Minibinder variants against Paenibacillus DnaD

The binder covered a surface of the DNA replication protein DnaD, from Paenibacillus, where a helix and loop near the start of the target sequence met the helices and tail at its end. Structures and the direction of every change in binding were computed, and none was checked by experiment.

Target sequence: MTIDVSKPLAHDDGFARLPNILFRMYPLLDGFTLETAGLYGYLLSWRQNKADHAMYGMAWLRQADITAETGLSAFKIRQHTEVLRRYGLLNVTKSDRIANKLVYEPLEPLTYEEFRKTYWREEANIS

Starting binder: SIEFTGLTPEQARVVRGMAMLVLGGDPSKPPEDESDPSVSIPDGNEYIYLSLSEVREVKRLLEAAEDYKLNKKNIKLALEALDKVEAAIEAQ

Predicted structure:
Amino acid sequence: MTIDVSKPLAHDDGFARLPNILFRMYPLLDGFTLETAGLYGYLLSWRQNKADHAMYGMAWLRQADITAETGLSAFKIRQHTEVLRRYGLLNVTKSDRIANKLVYEPLEPLTYEEFRKTYWREEANIS
Amino acid sequence: SIEFTGLTPEQARVVRGMAMLVLGGDPSKPPEDESDPSVSIPDGNEYIYLSLSEVREVKRLLEAAEDYKLNKKNIKLALEALDKVEAAIEAQ
């Protein structure tokens, strides 16, 4: 069977699009692993995409649900969300309405040029 | 340029990332200056192209790097890999 690589994979549950920079550059940073990128992708997969929805752009989830679906421990989820927040990939806020349910807002990864300017400062190499 | 296959996949990936970070160019494009000896390095289904001067520049800058947010293990891995690449270019 030959897959037509010019077409997206057929799948009935949709897709999360992950920019290559999450795999090619961000893992150069301290604390950022492929699991970190995987959690980001998982959160994207639950992001509300309807523009008239109150949670547009956000995933409203309990940590227990994330554990059940990803297999990540509560500690690992917290570790990775902290890394994602540190590098500007995620906002996490507390839900006003339900205890133990957080609002996850995935943020746009830096472009390659922005990444260089943020994490590689040529003038700092001299000092 | 000669193909160099002496890097592990992890080494190749880190070298690509460090070259992109430090040099600011696209290492997947063959070099235009044929007078600067270079190698091609497999990285998945793509190649990384690095000239001798580029390898030396990345090494110099990574060795001089202060405490950025870069993972020190990745810096060490990149420097070890670039030593191998440099030696391979110099052997041709």

At the start, the binder's first helix lay against target M25, L28, Y112, F115, R116 and W120. Its second helix and the following loop also met W120, and that loop formed backbone hydrogen bonds with target L28 and D30. Each variant was made from, and compared with, the best design up to that point, called the baseline.

N71Y, in that binder loop, left predicted binding about the same. N71 had made a backbone hydrogen bond to target L28. The tyrosine instead rested against target L28, L29 and Y119 and bonded to the Y119 backbone. Neighboring contacts were both gained and lost, so the changes may have cancelled. The starting design remained the baseline.

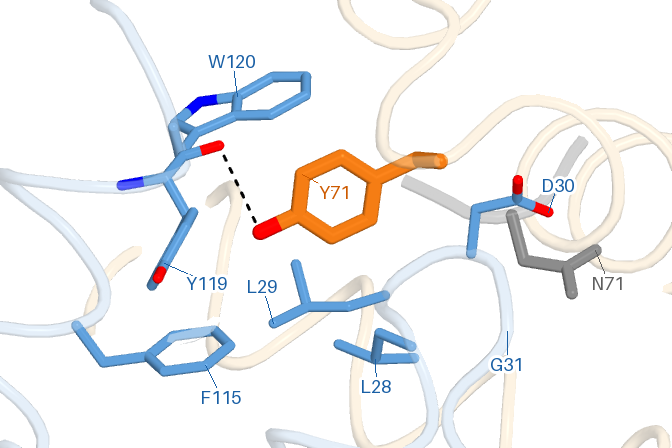
N71Y is shown with the old side chain in gray, the new one in orange, and target residues including L28, L29 and Y119 in blue. Here and below, any dashes link polar atoms that lie close in one sampled model; some don't hold up in repeat predictions, and the text doesn't count them.

N71D came out level in the prediction and was set aside. Aspartate kept the backbone bond to target L28 and touched target D30, bringing two negative charges together at no apparent net cost.

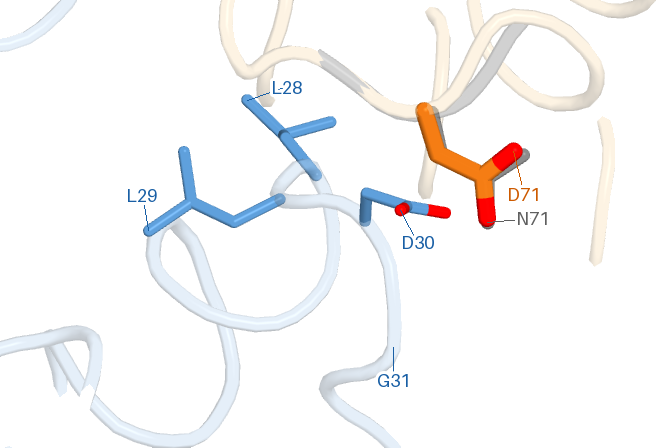
N71D is shown beside target L28, L29, D30 and G31.

M20F, in the first helix, was computed to be favorable and became the baseline. Like methionine, phenylalanine lay against target M25 and Y112, but it also reached target R116, and its backbone hydrogen bond moved from Y112 to R116. A flat, rigid ring probably suited this largely nonpolar patch better than a flexible chain.

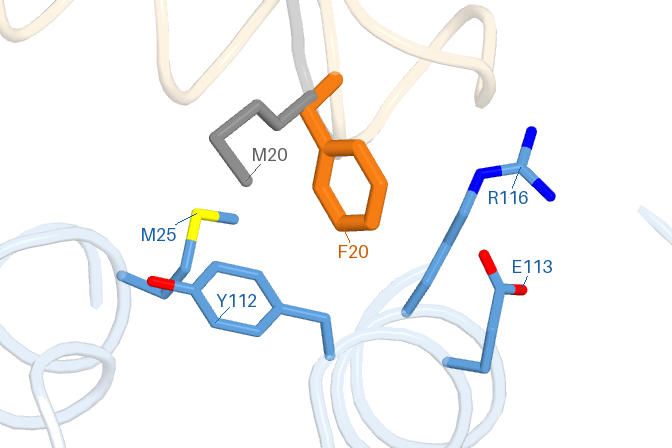
M20F is shown with target M25, Y112, E113 and R116.

G17A, in the same helix, had a neutral predicted effect and was not kept. Glycine had only grazed target M25 and L28, whereas alanine settled against both. There seemed to be room for a methyl group, but little reward for it.

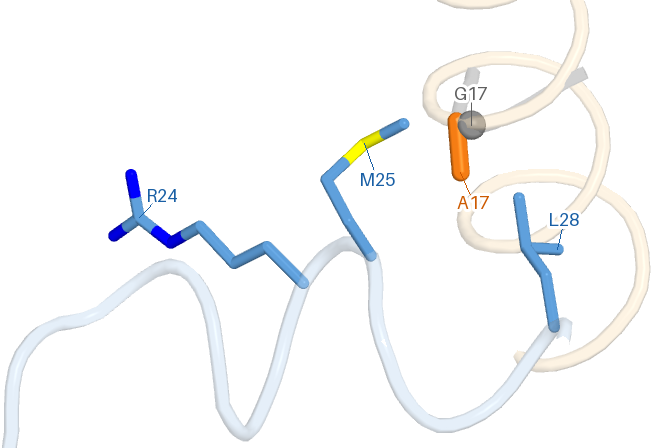
G17A is shown near target R24, M25 and L28.

V14F, a helical turn earlier, was disfavored by the calculation. The ring made full contact with target L28, which valine had hardly reached. That added contact did not explain the setback, and valine stayed.

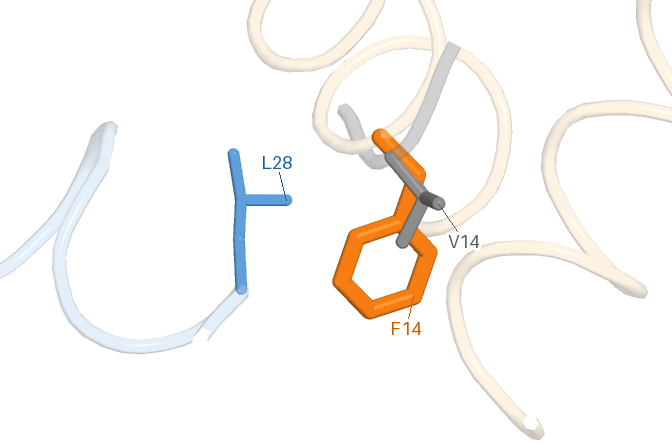
V14F is shown next to target L28.

F20Y with the loop mutation Y68M was computed to be neutral, leaving the baseline unchanged. Y20 held on to target M25 and Y112 but lost its contact and backbone bond with target R116. M68 leaned on target W120 and R121, where Y68 had made no consistent contact in this baseline. Either both mutations were tolerated or one offset the other.

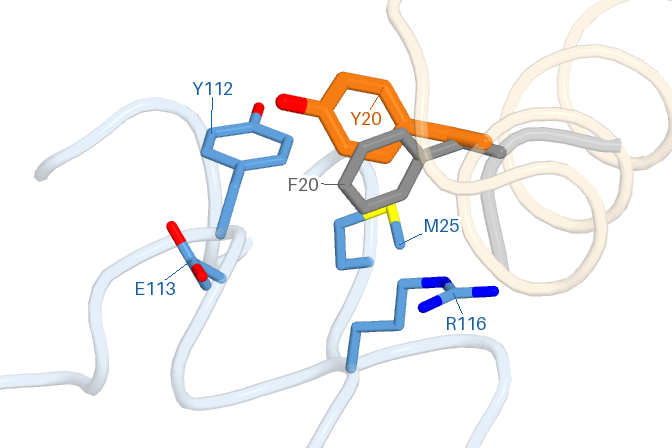
F20Y is shown among target M25, Y112, E113 and R116.

L61F in the second helix, paired with D67Y in the loop, came out behind in the prediction and was dropped. F61 kept leucine's contact with target W120 and added target I126, while Y67 reached target N125 from a previously unengaged position. However, binder L62, A65 and L70 all lost touch with W120. The added bulk may have disturbed the fit around that tryptophan, though neither mutation could be blamed alone.

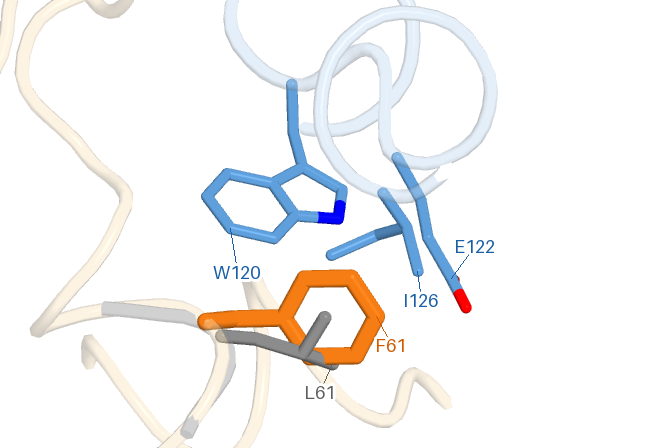
L61F is shown with target W120, E122 and I126.

For L62I, in the second helix, the predicted effect was negative, so leucine was retained. Both side chains touched target W120, and the contacts offered no explanation. Isoleucine branches closer to the backbone and may have sat less comfortably in the helix.

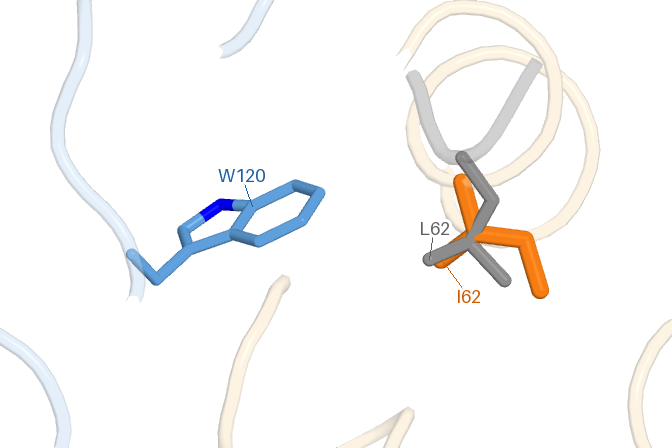
L62I is shown beside target W120.

E57K and K69P together came out ahead in the prediction, and both entered the baseline. Position 57, in the second helix, had no lasting target contact with either charge. In the loop, proline preserved lysine's backbone bond to target D30 and its contact with target Y119. The contacts therefore did not account for the gain. Proline may have stiffened the loop, or the charge reversal may have acted at a distance.

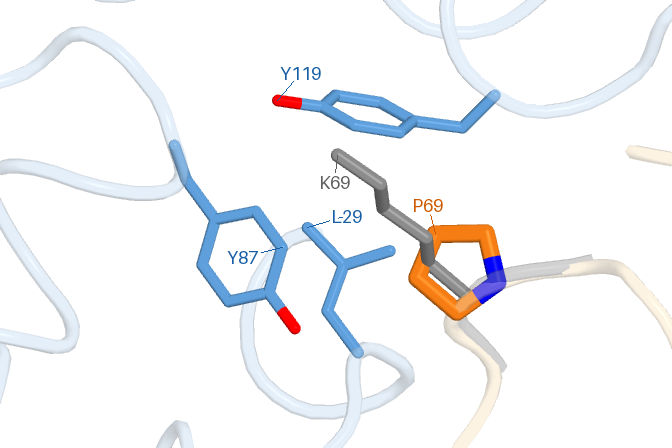
K69P is shown with target L29, Y87 and Y119.

Y68L was neither favored nor disfavored by the calculation and was not adopted. In this baseline, Y68 lay against target W120 and hydrogen-bonded to the backbone of target R121. Leucine touched both residues without the bond, suggesting that nonpolar contact could serve about as well.

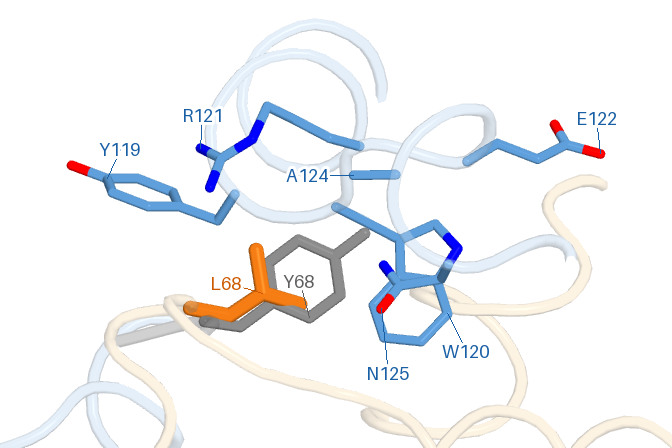
Y68L is shown near target Y119, W120 and R121.

F20Q combined with the reversion K57E was computed to be unfavorable, and the baseline stood. Glutamine still met target M25 and Y112 but gave up both interactions with target R116, while position 57 stayed out of contact. The tyrosine variant had also lost R116 without a net penalty, so exchanging a ring for a polar amide seemed a likelier cause than that loss. The charge reversal could also have contributed.

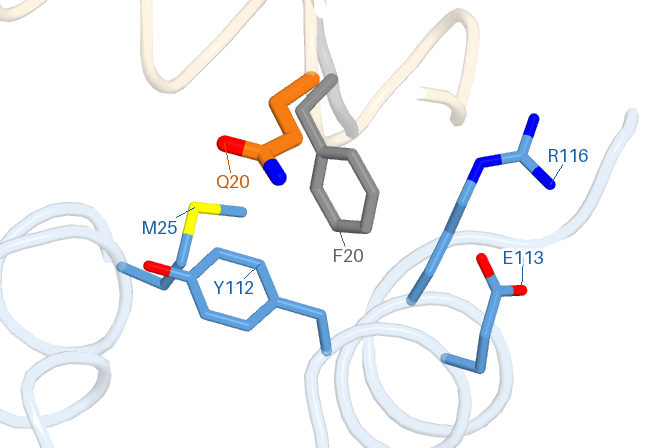
F20Q is shown with target M25, Y112, E113 and R116.

The calculation disfavored P69V, so proline stayed. Valine maintained the backbone bond to target D30 and the contact with target Y119, and it additionally touched target Y87. With no contact lost, the cost may have come from the way a β-branched residue shaped the loop.

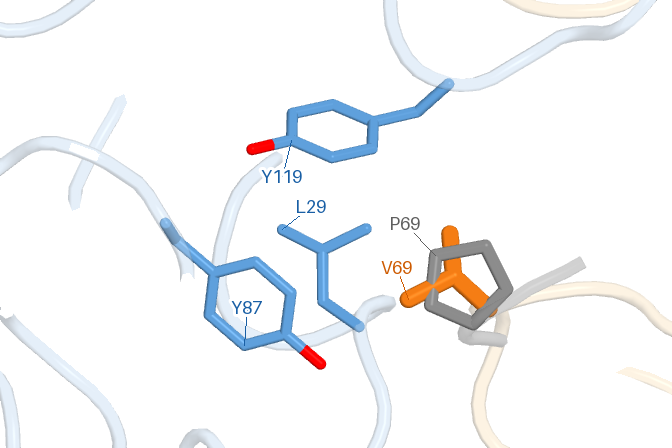
P69V is shown beside target L29, Y87 and Y119.

P69N with N71S made no appreciable difference to the prediction and was not carried forward. The backbone bonds to target D30 and L28 survived, as did the contact with target Y119, although binder Y68 let go of target W120 and R121. Proline thus appeared dispensable, at least alongside S71, in a loop that bonded largely through its main chain.

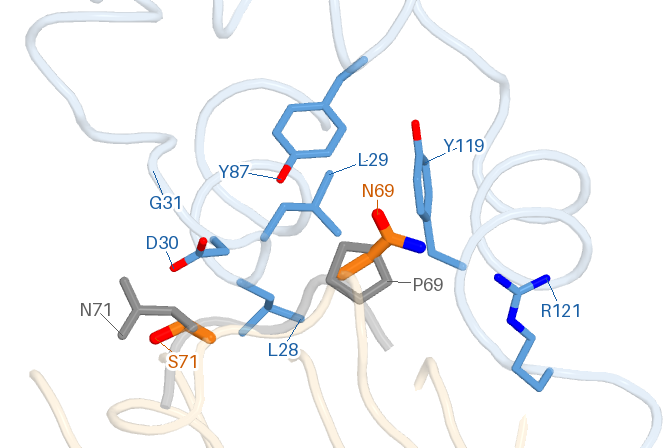
P69N and N71S are shown with target residues including L28, D30, Y87 and Y119.

V22W in the first helix, together with A64S in the second, came out far behind in the prediction and was discarded. V22 had nestled against target W120 and made a backbone bond to target R116, while A64 had no regular partner on the target. The variant could not be placed reliably on DnaD, so its contacts were unknown. Crowding by the much larger tryptophan was a plausible cause, but it was not tested alone.

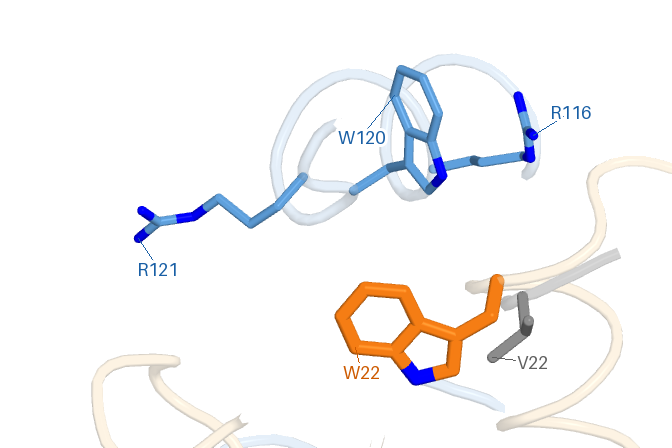
V22W is shown near target R116, W120 and R121.

L61N, in the second helix, was strongly favored by the calculation and became the baseline. Leucine had touched only target W120. Asparagine kept that contact, reached target N125 and I126, and hydrogen-bonded to the I126 backbone. Binder V22 also gained a backbone bond to N125 and binder R60 bonded to the backbone of target S127, while binder L62 lost contact with W120. The small amide probably helped secure the target's tail by pairing with its exposed backbone, which leucine and phenylalanine side chains cannot do.

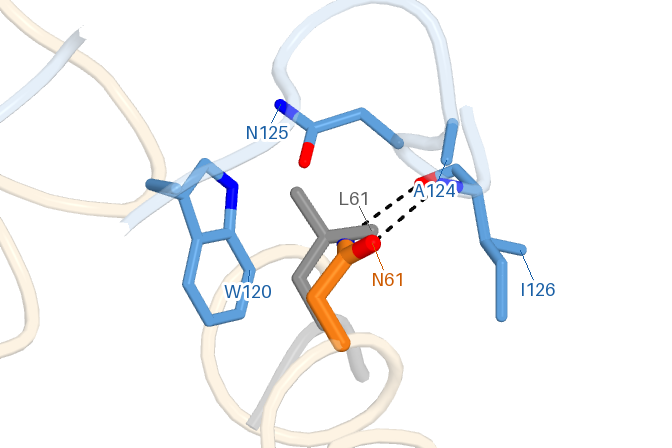
L61N is shown with target W120, A124, N125 and I126.

The predicted effect of N71A was negligible, and asparagine was retained. Alanine made the same backbone bond to target L28, and binder N74, in the third helix, gained a bond to that residue's backbone. Position 71 again seemed to depend little on its side chain.

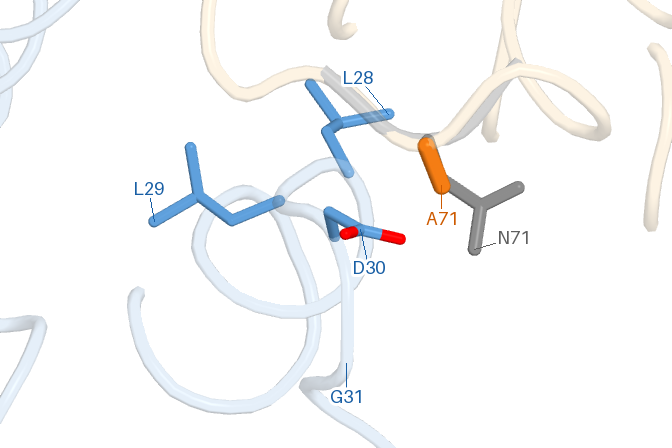
N71A is shown beside target L28, L29, D30 and G31.

L23D in the first helix, with N71M in the loop, was computed to be highly unfavorable and was rejected. Position 23 only brushed target R116 before and after, so aspartate gained no salt bridge. M71 traded the backbone bond to target L28 for contacts with target L29, Y119 and W120. Despite some new nonpolar contacts elsewhere, binder P69 lost its bond to target D30, binder Y68 its bond to target R121, and binder N61 its contact with W120. A shifted loop, the new charge in the helix, or both could have been responsible.

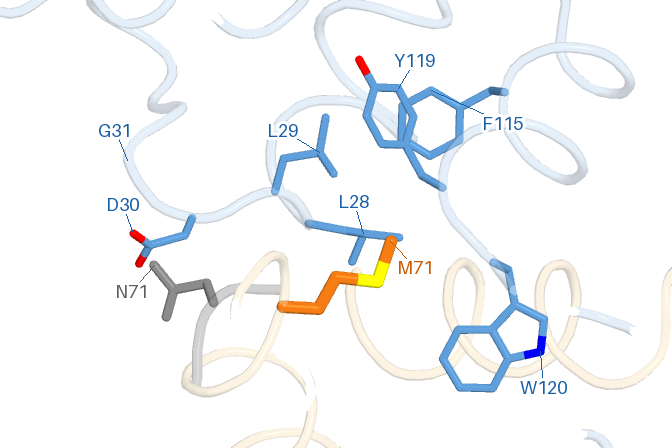
N71M is shown with target residues including L28, L29, Y119 and W120.

The best design overall carried M20F, E57K, L61N and K69P. It came out far ahead of the start in predicted binding, with a confidently modelled interface.

Final binder: SIEFTGLTPEQARVVRGMAFLVLGGDPSKPPEDESDPSVSIPDGNEYIYLSLSEVRKVKRNLEAAEDYPLNKKNIKLALEALDKVEAAIEAQ

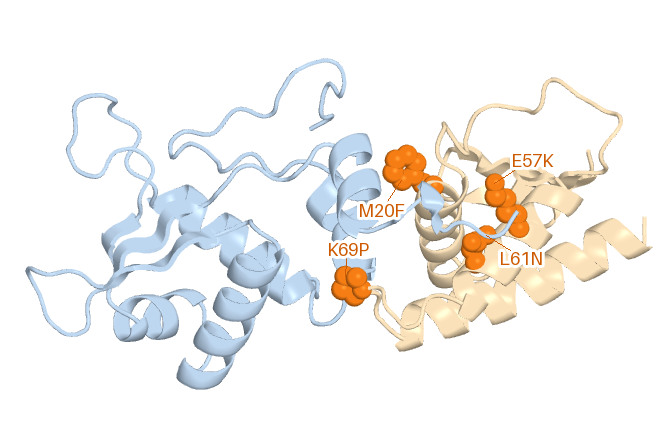
The final complex is shown with the target in pale blue, the binder in pale orange, and side chains that differ from the start as orange spheres.

Taken together, the predictions favored a binder that covered the target's nonpolar side chains and hydrogen-bonded to the backbone on either side. In the first helix, that meant an aromatic residue at position 20 against target M25 and Y112, with nonpolar L21 and V22 meeting target R116 and W120. Binder A65, Y68 and L70 completed the surroundings of W120, and leucine also served at 68. The largest predicted gain came from a small polar amide at binder position 61, able to bond to the target's tail. The loop's backbone pairing with target L28 and D30 accommodated several side chains at 71 and proline at 69, which was favored together with K57.

The calculation disfavored phenylalanine at binder position 14, isoleucine at 62 and valine at 69. It also disfavored paired mutations that included large rings at 22 or 61, glutamine at 20, or aspartate at 23 with methionine at 71, although individual responsibility there remained uncertain. Added contact alone was a poor guide to better predicted binding.